User: The target is acyl carrier protein from the Terrabacteria group.

Target sequence: MIFERVRDIIIKQLEVNEDIVKMETSFTDDLDVDSLTLIELIADFEDEFGIEIEEDKLEDMKTVKDVVDYLEAL

Starting antibody Fv, numbered sequentially along each chain (H: heavy, L: light, target residues unprefixed): VH: EVTLKESGPALVKPTQTLTLTCTFSGFSLKPSVRGPGWIRQPPGKALEWLANIIVRDIKLYNPSLKNRLTISKDTSKNQVVLTMTNMDPVDTATYYCARLHRMYFDVWGQGTMVTVSS VL: DIQMTQSPSSLSASVGDRVTITCLASEDISNKLAWYQQKPGKAPKLLIYAASKLQSGVPSRFSGSGSGTDYTLTISSLQPEDFATYYCQQYDGDTSTFGGGTKVEIK

A model of the two together, with the target as the first chain:
Amino acid sequence: MIFERVRDIIIKQLEVNEDIVKMETSFTDDLDVDSLTLIELIADFEDEFGIEIEEDKLEDMKTVKDVVDYLEAL
Amino acid sequence: EVTLKESGPALVKPTQTLTLTCTFSGFSLKPSVRGPGWIRQPPGKALEWLANIIVRDIKLYNPSLKNRLTISKDTSKNQVVLTMTNMDPVDTATYYCARLHRMYFDVWGQGTMVTVSS
Amino acid sequence: DIQMTQSPSSLSASVGDRVTITCLASEDISNKLAWYQQKPGKAPKLLIYAASKLQSGVPSRFSGSGSGTDYTLTISSLQPEDFATYYCQQYDGDTSTFGGGTKVEIK
């Protein structure tokens, strides 16, 4: 459930194929996300889940799994 | 409630450096990805974007003013500072600080009028 | 640099009128456009983001539309408190550009 919601945001924002968005997918290495794209993604996640994500937590969010784990822990 | 308040001189002489401070209340700069920005408005004229700080302390500047602007934040004081060098009468404007969400401005300060005159 | 051409520069309308304001971007900005309302002597207030999404607390008579380079702000039934200047802002990429503004005067 959370993974699918996160994946759907990534697919829509980055215009990438569903097949490359997996739990182990790296934002930098696999999706080529830069700082401006990161701001857009983080804002989309905040809006979808009704939360504020702290900047120091972003340093630990390398993969889709890291984001999903953070959201599930809330 | 999130509020922003600009402070600085009302009058600056040509060639001087302007220093403006923005103080955030009800919102903490350090833990947030929603960084600060500055916008100005000459009397009776349009808004002009000056600078943003985004995630990872990346600073973005209006290309036409880049050589004159420096933006920084002091998260221990919950403040943002803008400096603008070599002020000229055409720089007379109301200066606003604002909070980013994505790259648009969801909360604005009241603004501070800066007059550049001999 | 992305340039924003906003039109008209001013307009007069009666209470109850439908008002439209347009912004043209010099290149595709992928719906990364915001609209602001500014009343005299006040700071701007965010109305719309992502071209069409209404900011919380903004009356539903305000709406945004468009895509690519062409964007429109609509006020479906103008109210006396809507006397203001309206600005668009593109926020695509690492720069930000405001339109020249549209002053709306109530007859």
């Amino acid at each position: 459930m959370i993974f699918e919601r996160v994946r759907d945001i990534i697919i829509k924002q980055l215009e990438v194929n569903e097949d490359i968005v997996k739990m182990e997918t790296s934002f930098t290495d696999d999706l080529d996300v830069d700082s401006l794209t990161l701001i857009e993604l983080i804002a989309d996640f905040e809006d979808e889940f009704g939360i504020e994500i702290e900047e120091d937590k972003l340093e630990d969010m390398k993969t889709v799994k890291d984001v999903v784990d953070y959201l599930e822990a809330l | 409630e999130v509020t922003l308040k600009e402070s600085g001189p009302a009058l600056v002489k040509p060639t001087q450096t302007l220093t403006l401070t923005c103080t955030f209340s009800g919102f903490s700069l350090k833990p947030s990805v929603r960084g600060p920005g500055w916008i100005r408005q000459p009397p009776g004229k349009a808004l002009e974007w000056l600078a943003n700080i985004i995630v990872r302390d990346i600073k973005l500047y209006n290309p036409s003013l880049k050589n004159r602007l420096t933006i920084s934040k002091d998260t221990s004081k919950n403040q943002v500072v803008l400096t603008m060098t070599n002020m000229d009468p055409v720089d007379t404007a109301t200066y606003y600080c604002a909070r980013l969400h994505r790259m648009y401005f969801d909360v604005w300060g009241q603004g501070t009028m800066v007059t550049v005159s001999s | 640099d992305i340039q924003m051409t906003q039109s008209p520069s001013s307009l007069s309308a009666s209470v109850g009128d439908r008002v439209t304001i347009t912004c043209l971007a010099s290149e595709d900005i992928s719906n990364k456009l915001a609209w602001y309302q500014q009343k005299p002597g006040k700071a701007p207030k965010l109305l719309i983001y992502a071209a069409s999404k209404l900011q919380s607390g903004v009356p539903s008579r305000f709406s945004g539309s468009g895509s690519g380079t062409d964007y429109t702000l609509t006020i479906s039934s103008l109210q006396p408190e809507d006397f203001a200047t309206y600005y668009c802002q593109q926020y695509d990429g690492d720069t930000s550009t405001f339109g020249g503004g549209t002053k709306v005067e109530i007859k």

Model: All structures and binding effects here are predicted by computation, not measured in a laboratory.

User: Step 1 makes H:P31->I, H:I54->L and H:R102->M. H:P31 contacts E54 and E55, H:I54 rests on I39, and H:R102 meets A43 and salt-bridges D44 and D47. Would this variant bind better or worse than the start, our reference?

Model: Worse, by prediction. No reliable pose emerges, but methionine cannot form the arginine's salt bridges, which may contribute.

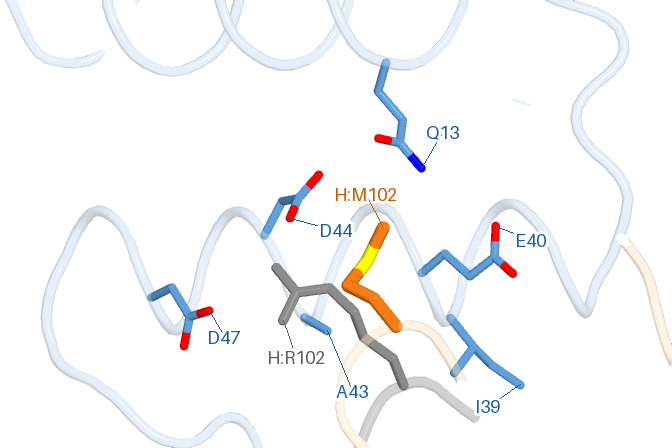
H:R102->M near A43, D44 and D47, with the old side chain gray, the new one orange and target residues blue. Each close-up shows one of several predicted models, with close polar atoms joined by dashes; the discussion ignores those that don't recur across predictions.

User: Step 2 tries H:S32->R, H:R56->Y and H:R102->K. H:S32 grazes E55, H:R56 hydrogen-bonds to S35 and E55, and H:R102 pairs with the aspartates. Is this expected to enhance or reduce affinity?

Model: Expected to reduce it greatly. The pose is uncertain, and keeping a positive charge at H:102 is not enough in this combination.

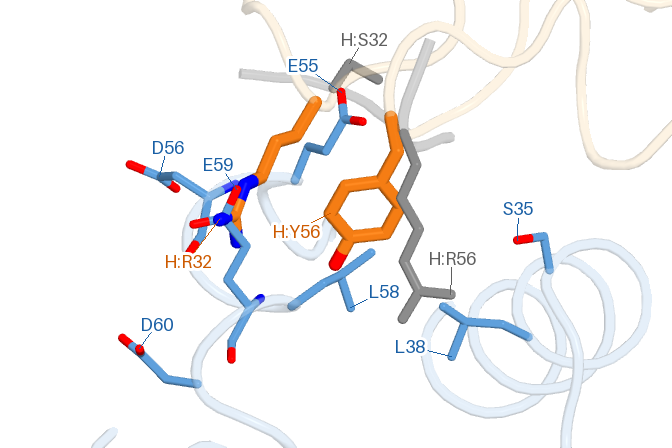
H:R56->Y and H:S32->R overlaid on the reference pose, near S35 and E55.

User: Step 3 pairs H:L60->Q with H:R102->L. H:L60 brushes L36, while H:R102 holds D44 and D47. Stronger or weaker binding?

Model: Much weaker, as modelled. The new contacts are unresolved, though leucine seems a poor partner for this acidic stretch of helix.

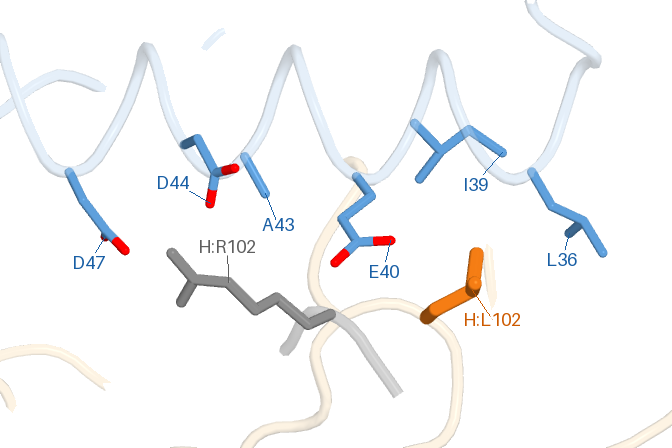
H:R102->L beside E40, D44 and D47.

User: Step 4 makes H:D57->S, at the fringe of E55, and H:R102->Q, at those same salt bridges. Would you expect the hold to loosen?

Model: Yes, the predicted hold loosens sharply, with no dependable pose. Glutamine can hydrogen-bond but lacks the charge that probably suits the aspartates.

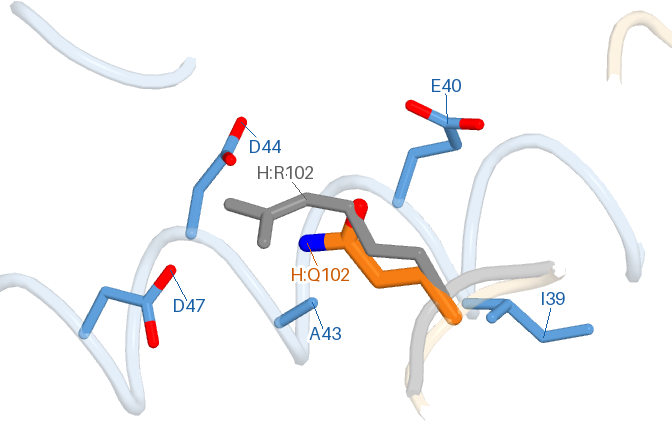
H:R102->Q overlaid on the reference pose, near D44 and D47.

User: Step 5 combines H:R34->H and H:R56->F. H:R34 salt-bridges E46 and E52, and H:R56 bonds to S35 and E55. Does this damage the interface?

Model: Yes, predicted binding suffers. Removing two positive charges facing an acidic target may matter, but the pose is too uncertain to tell.

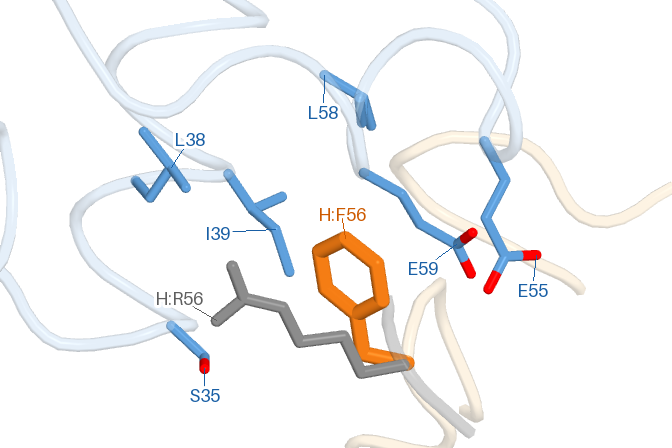
H:R56->F near S35, L38 and E55.

User: Step 6 tries H:P31->K and H:V33->F in CDR-H1. The proline touches E54 and bonds to E55's backbone, while the valine lies against E55 and L58. Better or worse than the reference?

Model: Predicted to be worse. Phenylalanine might crowd the valine's site, though no trustworthy pose confirms that.

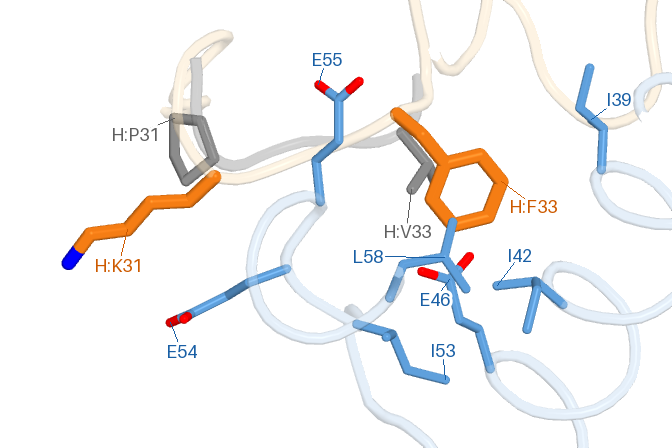
H:V33->F and H:P31->K near E54, E55 and L58.

User: Step 7 makes H:R34->S and H:V55->I. The arginine pairs with E46 and E52, and the valine sits against I39. Affinity-enhancing or affinity-reducing?

Model: Expected to be enhancing, so this becomes the reference. In a shifted pose, H:S34 hydrogen-bonds to E55, H:I55 reaches S35, I39 and E55, and H:K30 salt-bridges D56. The H:P31 contact with E54, the H:R56 bond to E55 and the H:R102 bridge to D44 are lost. Isoleucine's extra carbon may improve packing, but neither substitution is tested alone.

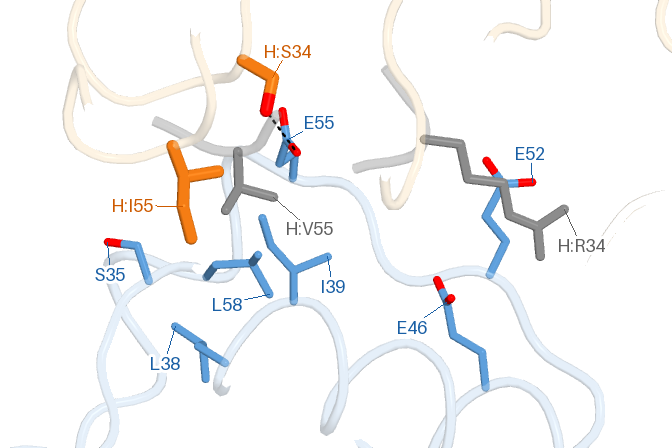
H:V55->I and H:R34->S among S35, I39, E46 and E55.

User: Step 8 tries H:P31->K and H:R56->F. H:P31 now has no stable contact, and H:R56 only skims S35 and L38. Pick the word for binding: stronger or weaker?

Model: Weaker, by a wide predicted margin. The pose is unresolved, and those slight former contacts do not explain the drop.

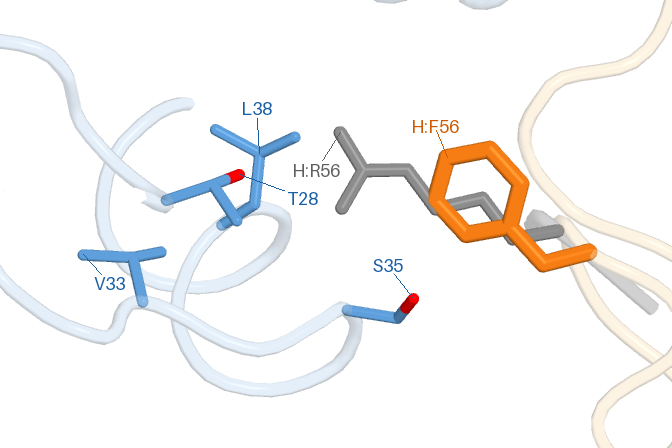
H:R56->F overlaid on the reference pose, beside S35 and L38.

User: Step 9 makes H:I55->M, H:R102->T and L:G93->S. H:I55 touches S35, I39 and E55, and L:G93 grazes L36 and E40. H:R102 now lies on I39 and A43, bridges E46 and E55, and bonds to I53's backbone. Would the hold loosen?

Model: Yes, greatly, in the prediction. No pose is convincing, but short, neutral threonine is unlikely to replace the arginine's network.

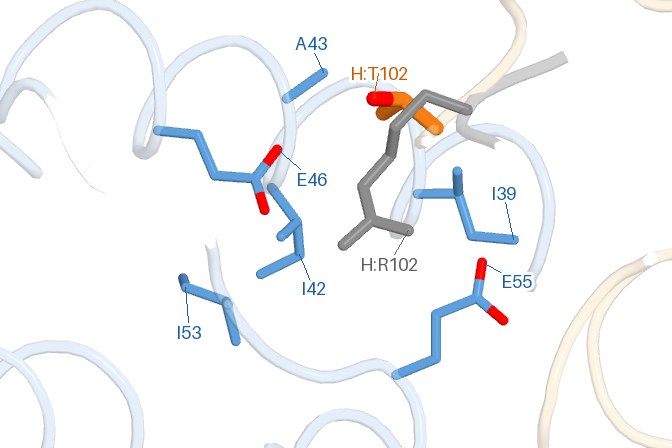
H:R102->T near E46, I53 and E55.

User: Step 10 pairs H:R56->F with H:I58->E in CDR-H2. Both old residues brush S35, and the arginine also skims L38. Can you tell me whether this damages the interface?

Model: It likely benefits binding, by prediction, and becomes the reference. H:F56 nestles against L38, L58 and E59, while H:E58 hydrogen-bonds to S35. An aromatic ring suits those leucines, yet it also appears in the losses at steps 5 and 8, so its value seems to depend on accompanying residues.

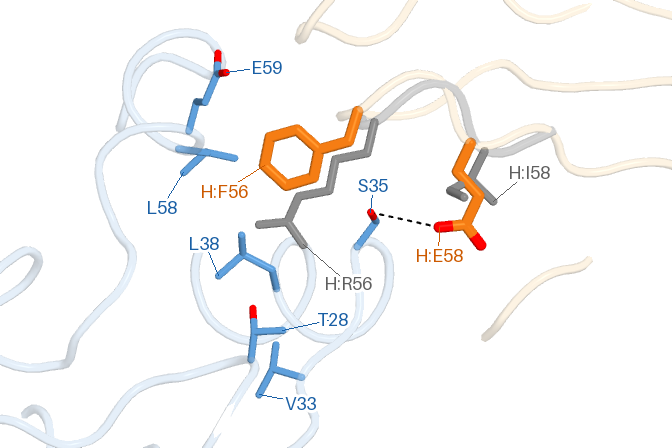
H:R56->F and H:I58->E with S35, L38, L58 and E59.

User: Step 11 makes H:S34->R and H:E58->D. The serine hydrogen-bonds to E55, the glutamate to S35. Would this bind better or worse than the reference?

Model: Far worse, as computed. H:R34 salt-bridges E55 and H:D58 keeps the S35 bond, but H:K30 and H:V33 lose D56, and H:F56 loses L58. Those indirect losses may outweigh the new bridge.

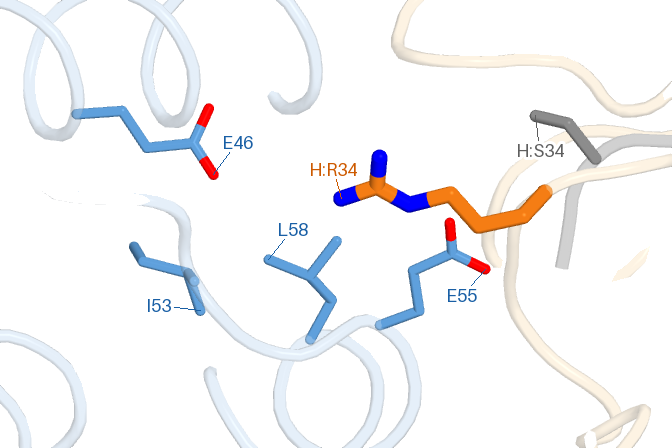
H:S34->R near E46, E55 and L58.

User: Step 12 combines H:P31->K, H:S34->R and L:D94->A. H:P31 lacks a steady partner, H:S34 bonds to E55, and L:D94 grazes L36. Is this expected to enhance or reduce affinity?

Model: Expected to enhance it, and all three carry into the reference. The pose shifts: H:K31 meets E54 and bonds backbone to backbone with E55, H:R34 has no lasting contact, and L:A94 still grazes L36. H:V33 trades D56 for L58, H:F56 gains a backbone bond to E55, and H:R102 reaches E40, though H:K30 loses D56. Both heavy-chain substitutions also occur in losing variants, so the gain may reflect the overall fit.

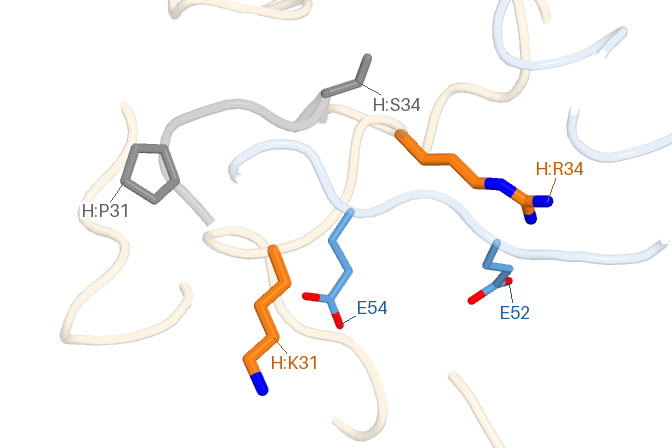
H:S34->R and H:P31->K near E52 and E54, with the old binder overlaid on the new pose.

User: Step 13 tries H:K31->Y and H:I54->Q. The lysine contacts E54 and E55, and the isoleucine leans on I39. Stronger or weaker?

Model: Predicted to be much weaker, without a settled pose. Losing a positive charge near glutamates or placing a polar group against I39 could each hurt.

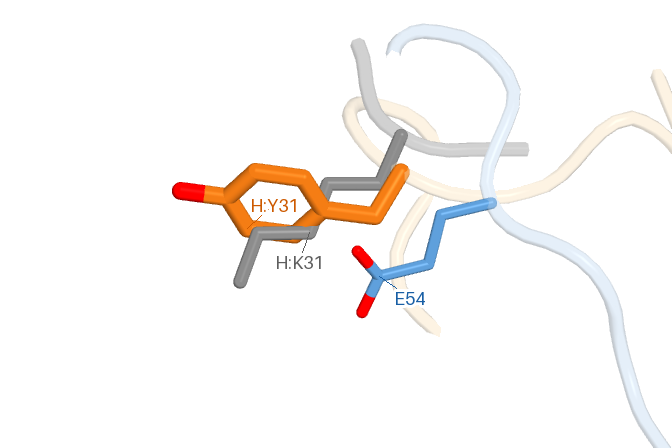
H:K31->Y beside E54.

User: Step 14 makes H:K30->R, H:I54->L and H:R102->D. H:K30 skims E55, H:I54 touches I39, and H:R102 lies on A43 while bridging E40, D44 and D47. Would you expect a looser hold?

Model: Yes, the modelled hold loosens. H:R30 and H:L54 keep similar contacts, but H:D102 puts a negative charge beside E40 and forfeits the bridges, a plausible cause. Elsewhere, H:R34 gains E52, while H:I55 loses S35 and H:F56 loses L38.

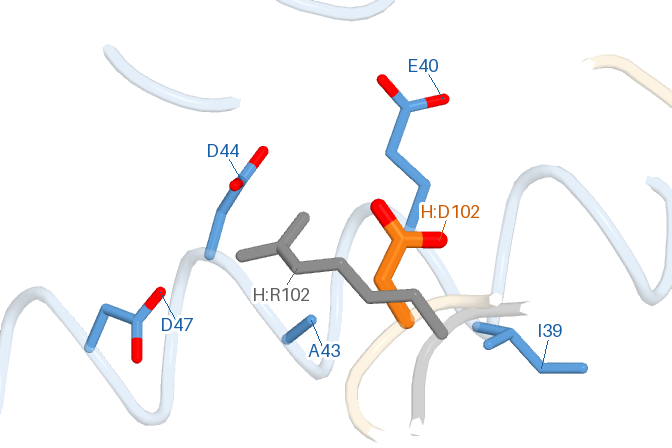
H:R102->D near E40, A43, D44 and D47.

User: Step 15 combines H:V33->S, H:I54->L and H:F56->V. H:V33 touches E55 and L58, H:I54 meets I39, and H:F56 covers L38 and L58. Is the interface damaged?

Model: Yes, predicted binding suffers badly. H:S33 bonds to E46 and I53, H:L54 touches L36 and I39, and H:V56 meets E59. The smaller residues at H:33 and H:56 give up the target's leucines, which the new polar contacts apparently cannot offset.

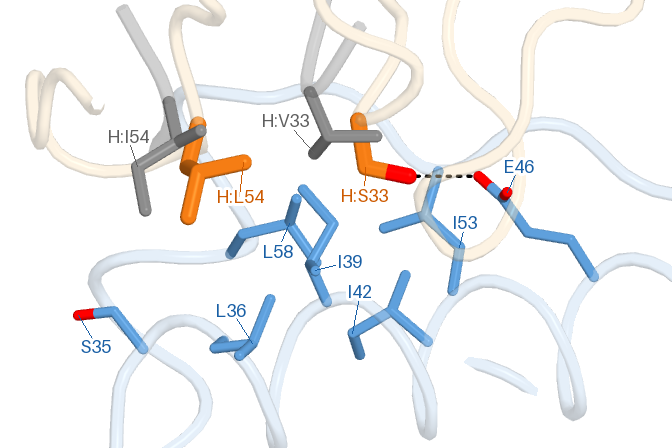
H:V33->S and H:I54->L among L36, I39, E46 and I53.

User: Step 16 tries H:S32->T and H:R34->L. The serine brushes E55, and the arginine has no steady partner. Better or worse than the reference?

Model: Far worse, by prediction. Both new residues contact E55 and H:L34 reaches L58, but the pose shifts. H:K31 loses E54, and both it and H:F56 lose their backbone bonds to E55, perhaps costing more than the added packing returns.

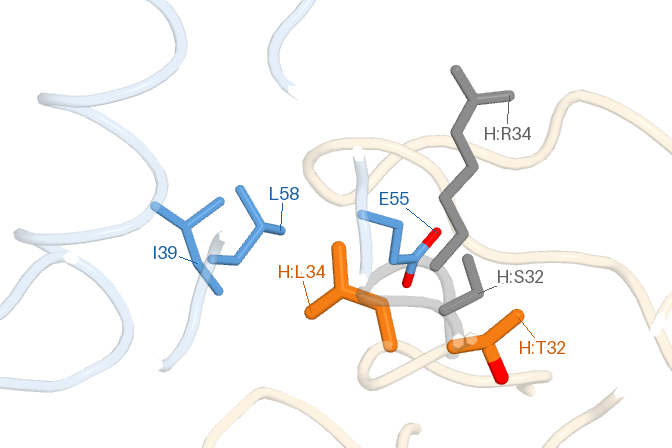
H:R34->L and H:S32->T near E55 and L58, with the old binder overlaid on the new pose.

User: Step 17 makes H:F56->L and H:M103->I. The ring covers L38 and L58, and the methionine rests on L36. Affinity-enhancing or affinity-reducing?

Model: Expected to be strongly reducing. H:L56 keeps the backbone bond to E55 but loses both leucines, and H:I103 scarcely reaches L36. Hydrophobic character seems insufficient without the reach and shape.

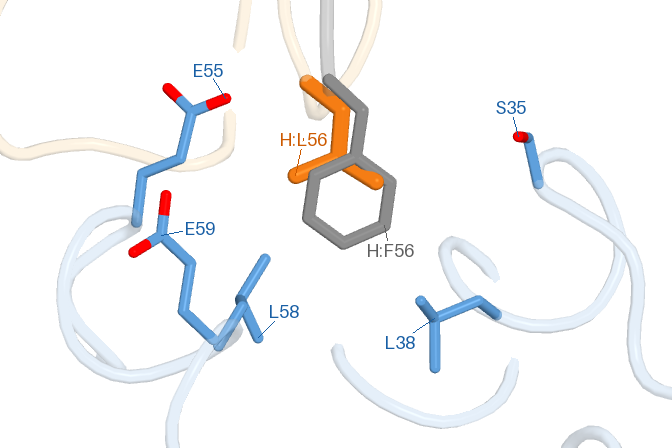
H:F56->L near L38, E55 and L58.

User: Step 18 combines H:K31->S, H:F56->E and L:G93->D. H:K31 contacts E54 and E55, H:F56 engages L38, L58 and E55, and L:G93 grazes L36. Stronger or weaker?

Model: Much weaker, as modelled. H:S31 only brushes I53 and E55, H:E56 finds no stable partner, and L:D93 still grazes L36. Neighboring contacts rearrange, with H:V33 leaving E55 and L58 for I39. Glutamate probably fits poorly on a leucine patch bordered by acids.

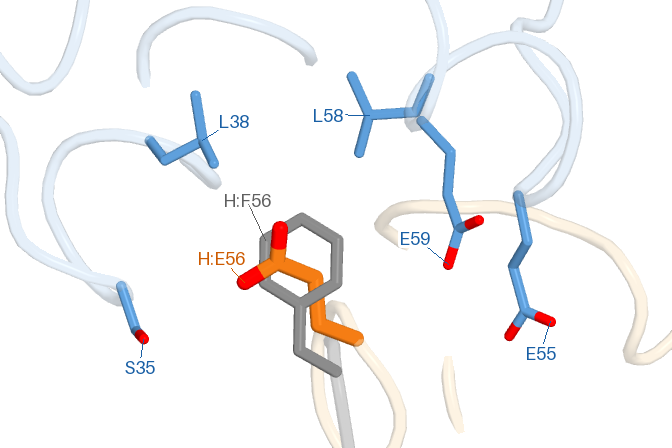
H:F56->E near L38, L58 and E59.

User: Which design ranks best overall?

Model: The step 12 variant, predicted to bind far better than the start, with a confidently modelled interface. It carries H:P31->K, H:V55->I, H:R56->F, H:I58->E and L:D94->A, with H:34 back to arginine.

Its sequence: VH: EVTLKESGPALVKPTQTLTLTCTFSGFSLKKSVRGPGWIRQPPGKALEWLANIIIFDEKLYNPSLKNRLTISKDTSKNQVVLTMTNMDPVDTATYYCARLHRMYFDVWGQGTMVTVSS VL: DIQMTQSPSSLSASVGDRVTITCLASEDISNKLAWYQQKPGKAPKLLIYAASKLQSGVPSRFSGSGSGTDYTLTISSLQPEDFATYYCQQYDGATSTFGGGTKVEIK

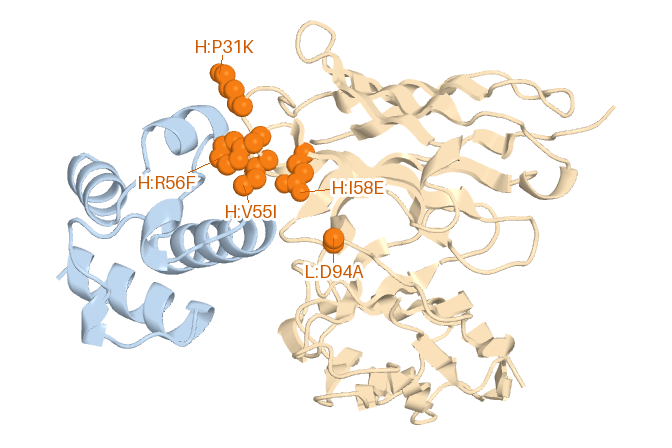
The final complex, with the target pale blue, the binder pale orange and side chains that differ from the start as orange spheres.

User: What does this target want from a binder?

Model: The predictions favor hydrophobic packing against its helices, with positive charge facing its acids. That means isoleucines at H:54 and H:55 against I39, phenylalanine at H:56 across L38 and L58, valine at H:33 against L58, and methionine at H:103 reaching L36. Around that core, they favor arginine at H:102 for E40, D44 and D47, glutamate at H:58 bonding to S35, and lysine at H:31 beside E54, with backbone bonds from H:31 and H:56 to E55.

They disfavor variants that replace H:R102, shrink H:F56, put polar residues at H:33 or H:54, or add packing at the expense of the final design's E55 backbone bonds. Every step changes several residues, so these preferences are inferences from combinations, and a substitution may fare differently with other partners.